Scientist: The target is an alkyl hydroperoxide reductase from Betaproteobacteria: MLAASAFKGKPLLLNFWATWCPPCVEELPLIDNFFLQNKAKGWQVLALAVDQAAPVTRFLTQSPLSFSVALAGFPGVEVSKSLGNSSGALPFTVVFGSSGHVLHRKMGKLTADDLGVWVSLPV

The starting design is a 93-residue minibinder: DVSPEELVRLLKRLAKDPRKRERARRYLKRVEEDKSKPEKEQFVGWYLAEALEAIPRMKNFSRLRESIEELKKDPEGFRALRELMRELEEIAQ

Predicted complex (target, then binder):
Amino acid sequence: MLAASAFKGKPLLLNFWATWCPPCVEELPLIDNFFLQNKAKGWQVLALAVDQAAPVTRFLTQSPLSFSVALAGFPGVEVSKSLGNSSGALPFTVVFGSSGHVLHRKMGKLTADDLGVWVSLPV
Amino acid sequence: DVSPEELVRLLKRLAKDPRKRERARRYLKRVEEDKSKPEKEQFVGWYLAEALEAIPRMKNFSRLRESIEELKKDPEGFRALRELMRELEEIAQ
């Protein structure tokens, strides 16, 4: 797990996913494109895989991503719930502003409109 | 004994019947939320509930089977999978 201080002072998109979750996998290219287009502006992306190490490694070998991915177990489910994902369902996305406060949440699959709106707002 | 193929078939059967799907989902969420249970069992409850929800949208099941195989390599994961599968079979009849 990356330390919270590693991204302090910049906006962070935190995504919860699993390799066997179709809407999670379907949204990853959209998130990757968002990251590549906005990293120069200071945007950070971290995807927490609520899954097993070997499947995640194989997935990333076959479908590389430009942003950081970390493995989370059941604690990842609990963290997502503490951030407002009451059902614990995947996918779930949270955006933290530069101050560390939550600015946006999305339960379910992201759209380009979601990301377009979020990037246009103050961080 | 836990076969990922048999577990996936069981989840598919449960997902097709709305009443059985809801019963299975409630059972699995109860397991996930029961703090008296081992953490790994709670995780497997969550895992299977999410898999059950995702099944109708899957075109192939290889990633789910692979993930189940990895989960059962942990002895506590195996015991949880076996126990929950038995209960799910009862719900599926």
């Amino acid at each position: 797990m990356l330390a919270a201080s590693a991204f302090k002072g910049k906006p962070l998109l935190l995504n919860f996913w699993a390799t066997w979750c179709p809407p999670c996998v379907e949204e990853l290219p959209l998130i990757d494109n968002f990251f590549l287009q906005n990293k120069a502006k200071g945007w950070q992306v971290l995807a927490l895989a609520v899954d097993q190490a070997a499947p995640v490694t194989r997935f990333l070998t076959q479908s590389p991503l430009s942003f950081s991915v970390a493995l989370a177990g059941f604690p990842g489910v609990e963290v997502s719930k503490s951030l407002g994902n009451s059902s614990g369902a995947l996918p779930f996305t949270v955006v933290f502003g530069s101050s560390g406060h939550v600015l946006h949440r999305k339960m379910g699959k992201l759209t380009a409109d979601d990301l377009g709106v979020w990037v246009s707002l103050p961080v | 004994d836990v076969s990922p193929e048999e577990l996936v078939r069981l989840l598919k059967r449960l997902a097709k019947d709305p009443r059985k799907r809801e019963r299975a989902r409630r059972y699995l969420k109860r397991v996930e939320e029961d703090k008296s249970k081992p953490e790994k069992e709670q995780f497997v409850g969550w895992y299977l509930a999410e898999a059950l929800e995702a099944i109708p949208r899957m075109k192939n099941f290889s990633r789910l089977r692979e993930s189940i195989e990895e989960l059962k390599k942990d002895p506590e994961g195996f015991r949880a999978l076996r126990e929950l599968m038995r209960e799910l079979e009862e719900i599926a009849q």

Where do they meet?

Colleague: Binder helix 3 lies across the target's W20, V50, F74, V77 and L90 and reaches its P22 and P23. Helix 2 sits by target K81, and helix 4 runs past target Q52, P55 and R58. Every structure and outcome here is a computed prediction, untested by experiment.

Scientist: With that design as the baseline, what does W46L do?

Colleague: Binder W46, on helix 3, rests against target V50, V77 and L90 and hydrogen-bonds to the backbone of G88. The mutant is a far poorer predicted binder, with no reliable bound arrangement. Leucine probably fills too little of this hydrophobic patch, and its side chain cannot donate a hydrogen bond.

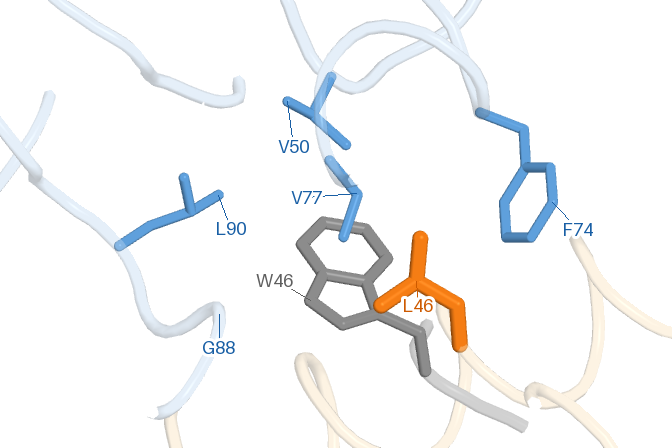
W46L is shown with the old side chain in gray, the new one in orange, and target V50, F74, V77, G88 and L90 in blue. Here and below, any dashes link polar atoms that lie close in one sampled model; a bond that most other predictions lack is treated as absent in the text.

Scientist: What about L71N, where the helix 4 leucine touches target Q52?

Colleague: That is expected to reduce affinity sharply. The binder can no longer be placed with confidence. Asparagine is polar and less suited to a helix, so it may undermine local packing.

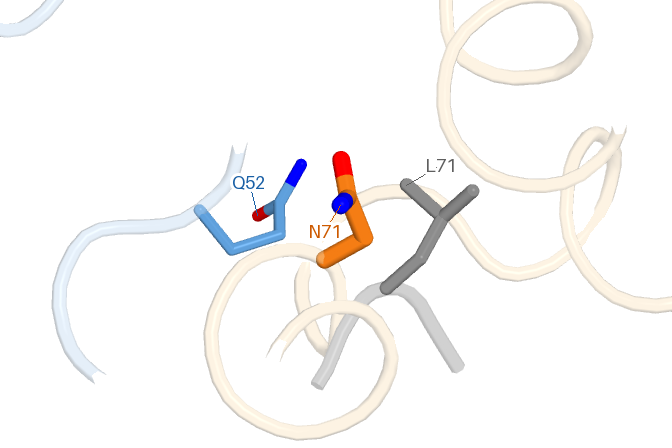
L71N is overlaid on the baseline pose beside target Q52.

Scientist: Suppose W46N comes with A51L, also on helix 3.

Colleague: The tryptophan covers the patch around target V50, while binder A51 only grazes target W20. Predicted binding is much poorer, and the docking is uncertain. Losing the large ring again seems a sufficient explanation, though A51L could contribute.

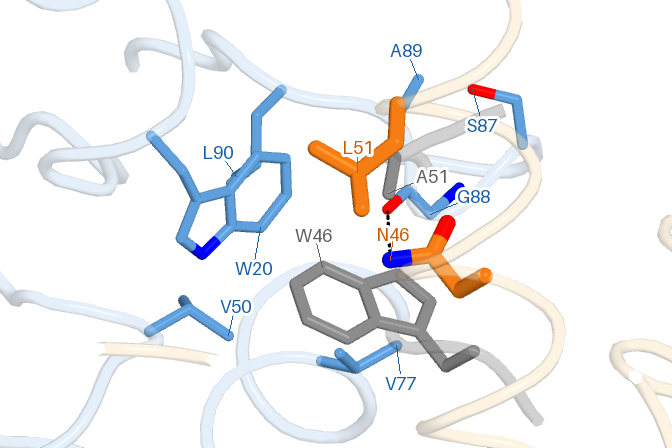
W46N and A51L appear with target residues including W20, V50, V77 and L90.

Scientist: How do A51E and R57L fare together?

Colleague: Binder A51 sits at the edge of target W20, and binder R57, late in helix 3, leans on target P22 and P23. The pair is expected to reduce affinity greatly. No dependable complex emerges, so contacts cannot tell us which change is responsible.

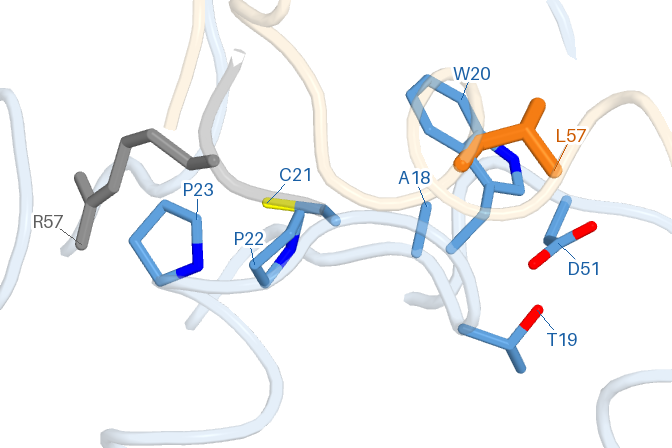
R57L is laid onto the baseline pose near target W20, C21, P22 and P23.

Scientist: And E32I with L64P?

Colleague: On helix 2, E32 touches target F74 and forms a salt bridge with target K81. On helix 4, L64 meets target W20. This mutant is a much poorer predicted binder. Both new residues merely brush their aromatic neighbors, and the salt bridge goes. Binder F43 and W46 gain some contacts, but binder K29 and Y47 lose hydrogen bonds. Proline may also distort helix 4, though the two effects cannot be separated.

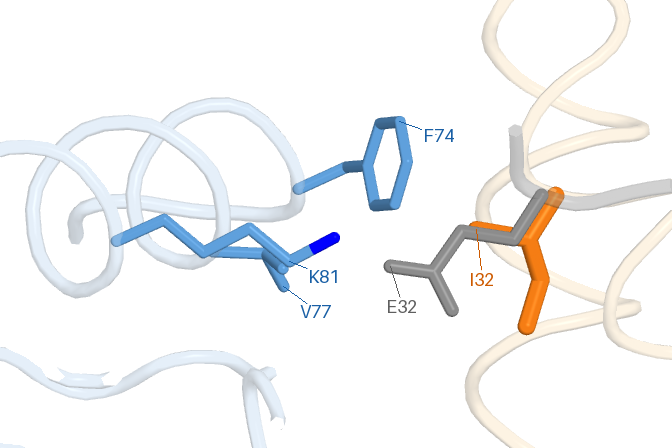
E32I is shown with target F74, V77 and K81.

Scientist: What happens with Y47F and L64E?

Colleague: Both original residues lie against target W20, and Y47, on helix 3, also hydrogen-bonds to it. The changes are expected to reduce affinity severely, and leave no trustworthy binding mode. A carboxylate against the tryptophan could be costly, as could removing the hydroxyl; this pair doesn't distinguish them.

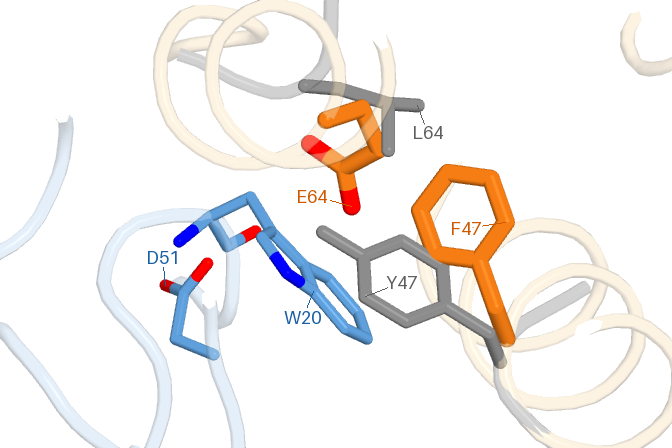
Y47F and L64E are superimposed on the baseline pose around target W20.

Scientist: Take A51M with R57I, replacing the alanine near target W20 and the arginine on target P22 and P23.

Colleague: It is a far poorer predicted binder, with no convincing placement. Every mutant that enlarges binder position 51 does badly, which could mean space is tight there, but each carries another change too.

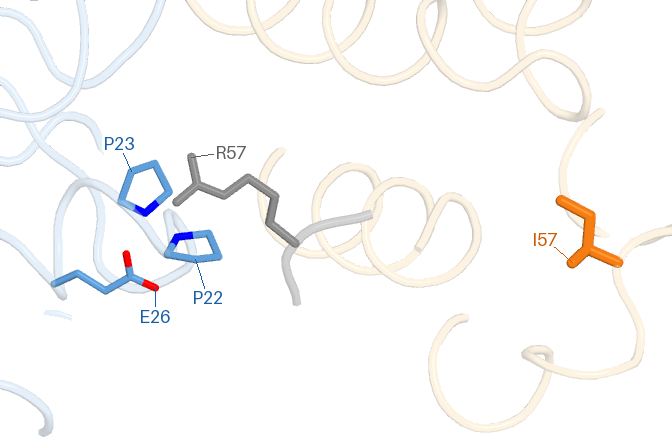
R57I is overlaid on the baseline pose with target P22, P23 and E26.

Scientist: What of A54V plus M58G?

Colleague: Binder A54, on helix 3, scarcely reaches target P22, while M58, in the following loop, contacts target W20 and P22. Predicted binding is far poorer, and the bound geometry is unresolved. Glycine may remove useful packing and loosen the loop, and branched valine may sit badly in the helix.

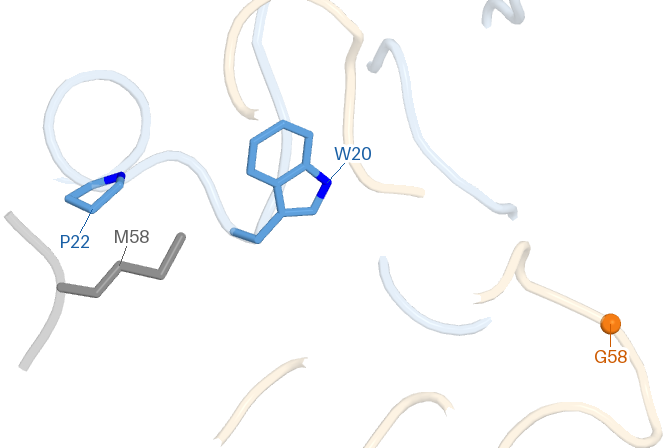
M58G is laid onto the baseline pose beside target W20 and P22.

Scientist: How about E32W with Q42R?

Colleague: Binder E32 pairs with target K81, and both it and Q42, on helix 3, touch target F74. This combination is expected to enhance affinity and becomes the baseline. W32 spreads over target F74, V77 and K81, while R42 stays on F74 and adds a salt bridge to target E78. Binder W46 also gains target W20 and F74. Broader burial and the new charge pair plausibly outweigh the old salt bridge and the hydrogen bonds lost by binder K29 and S67.

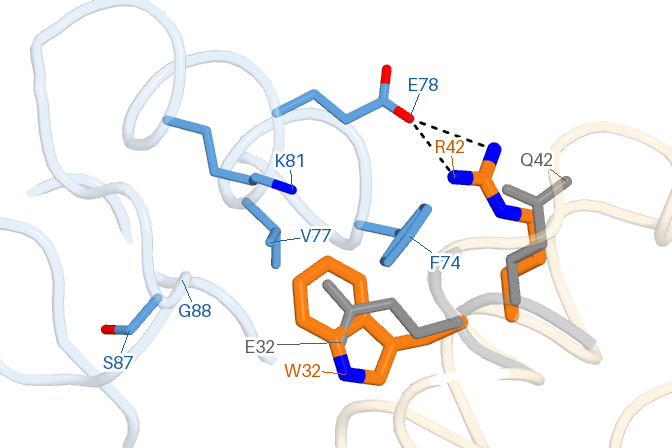
E32W and Q42R appear with target residues including F74, V77, E78 and K81.

Scientist: From there, what do R42Y and F43Y do?

Colleague: R42 holds target F74 and E78, and its neighbor F43 nestles among target V50, D51, G73 and F74. The mutant is a much poorer predicted binder. Y42 hydrogen-bonds to E78, whose salt bridge passes to binder K35. Y43 keeps only F74, and binder W32 loses its packing, suggesting that this whole region fits less closely.

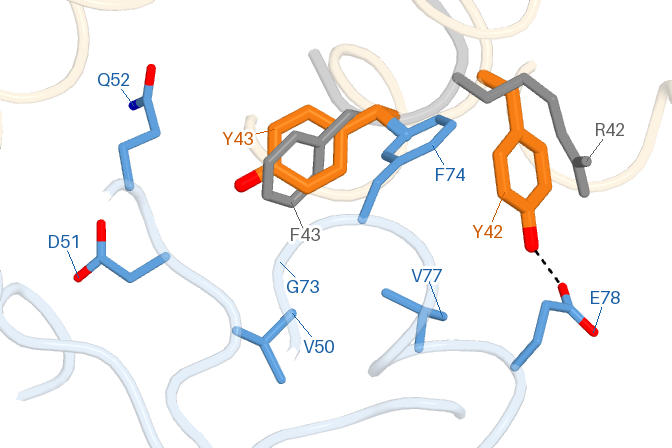
R42Y and F43Y are shown with target residues including V50, D51, F74 and E78.

Scientist: And A54H together with L71F?

Colleague: Binder A54 has only its faint contact with target P22, and binder L71 rests on target Q52. The result is a better predicted binder, so both changes carry forward. H54 reaches target W20, P22 and P23. F71 lies against Q52 and adds a backbone hydrogen bond to it, although binder Y47 loses one to target D51. The rings probably cover surface that was underused, but neither earns the credit alone.

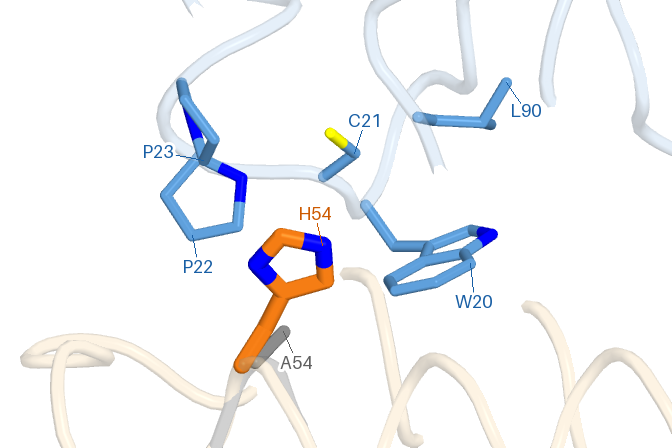
A54H is shown among target W20, C21, P22, P23 and L90.

Scientist: What follows from F43L and E66S?

Colleague: Binder F43 occupies its niche by target V50, D51, G73 and F74. In this baseline, E66 on helix 4 hardly meets target R58. The changes are expected to reduce affinity substantially. L43 retains only F74, while S66 remains marginal, so the lost aromatic ring is the likelier cause.

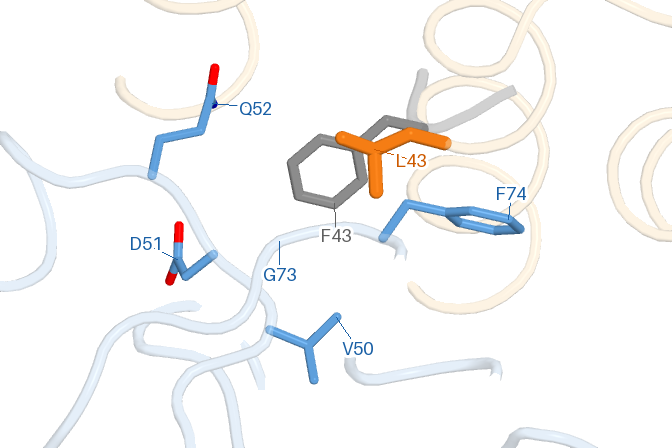
F43L appears with target V50, D51, Q52, G73 and F74.

Scientist: What about E66D alone, at that glancing contact with target R58?

Colleague: Predicted affinity is essentially unchanged, and the baseline keeps E66. Aspartate preserves the charge and likewise just skims R58, so side-chain length seems to matter little here.

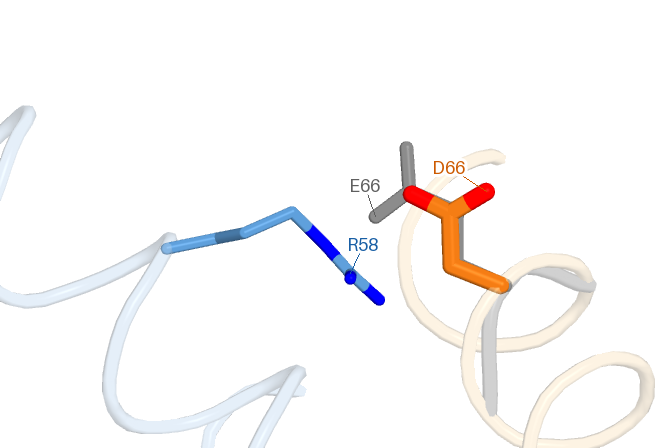
E66D is shown beside target R58.

Scientist: How does H54I with E70R compare?

Colleague: Binder H54 covers target W20, P22 and P23, and E70, on helix 4, touches target Q52 and P55. This is a poorer predicted binder. I54 contacts target W20, C21 and P22, R70 contacts target Q52 and A54, and binder F71 loses its backbone hydrogen bond. Isoleucine may match the prolines less well than a flat ring, or arginine may shift helix 4.

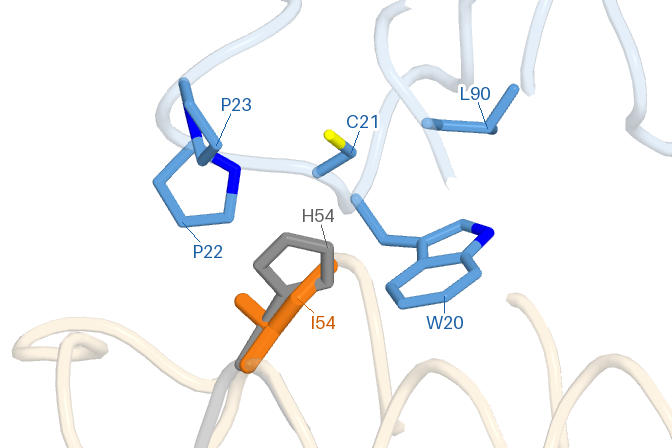
H54I appears with target W20, C21, P22, P23 and L90.

Scientist: And F43Y by itself, where phenylalanine meets target V50, D51, G73 and F74?

Colleague: It is expected to reduce affinity. Y43 keeps target G73 and F74 and hydrogen-bonds to the backbone of D51, but gives up V50. Binder W32 loses target F74, and binder F71 loses its hydrogen bond to target Q52. Accommodating the hydroxyl apparently costs more than the new bond returns.

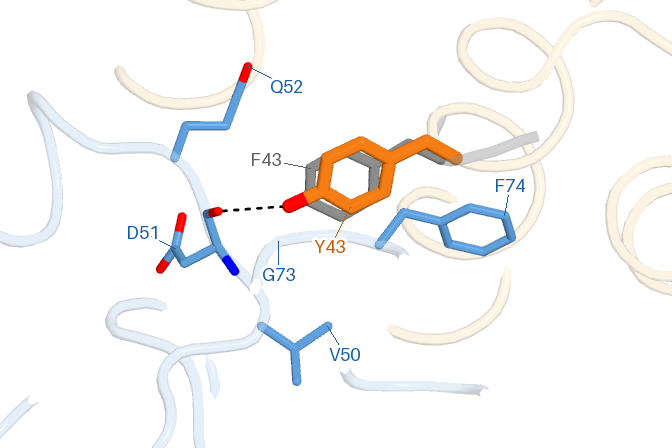
F43Y is shown with target V50, D51, Q52, G73 and F74.

Scientist: What does Y47F do on its own?

Colleague: In this baseline, binder Y47 lies against target W20 without hydrogen-bonding to it. The mutant is a better predicted binder and becomes the baseline. F47 keeps that contact, though binder H54 loses its own with W20. Removing a hydroxyl with no target partner may make the ring easier to bury. That casts suspicion on L64E in the earlier pairing, although the background differs.

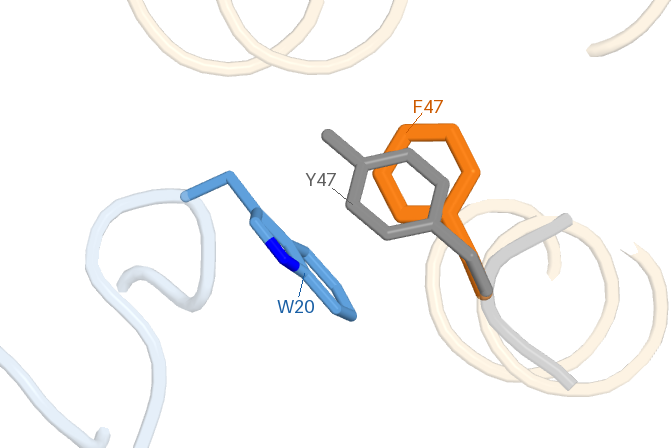
Y47F is shown next to target W20.

Scientist: Which design is best overall?

Colleague: The one carrying E32W, Q42R, Y47F, A54H and L71F. It is a far better predicted binder than the start, with a confidently modelled interface: DVSPEELVRLLKRLAKDPRKRERARRYLKRVWEDKSKPEKERFVGWFLAEALEHIPRMKNFSRLRESIEEFKKDPEGFRALRELMRELEEIAQ

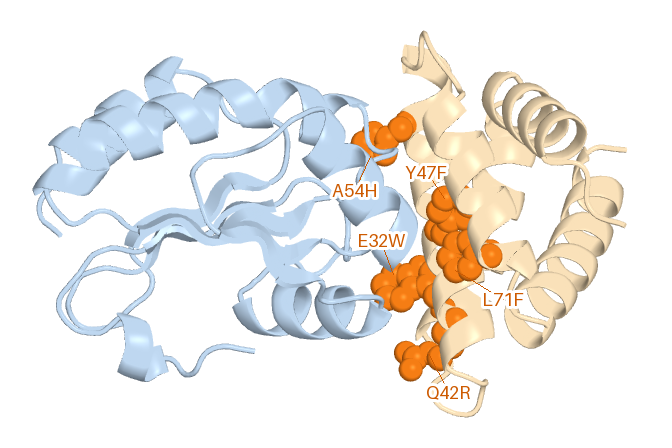
The whole complex shows the target in pale blue and the binder in pale orange, with side chains that differ from the start as orange spheres.

Scientist: So what does this target want from a binder?

Colleague: The predictions favor an aromatic core on helix 3, and single changes support that most clearly. Binder W46 covers the hydrophobic patch around target V50, V77 and L90 while bonding to the G88 backbone. Binder positions 43 and 47 prefer phenylalanine to tyrosine, the first between target V50 and F74, the second against target W20.

Around that core, the support comes from paired changes. Binder W32 and R42 enclose target F74, with the arginine's charge meeting target E78. Binder H54 sets a polar ring against target C21, P22 and P23 and, like binder E50, hydrogen-bonds to the target's L90 backbone. Binder position 71 suits a bulky hydrophobic residue against target Q52, while position 66 accepts either acidic residue.

The predictions argue against shrinking binder residues 43 or 46, adding hydroxyls to the core rings, or putting asparagine at 71. Less certainly, they discourage enlarging A51, replacing R57 or M58, and placing proline or a negative charge at 64. They favor close nonpolar packing, with hydrogen bonds and salt bridges added where they leave that packing intact.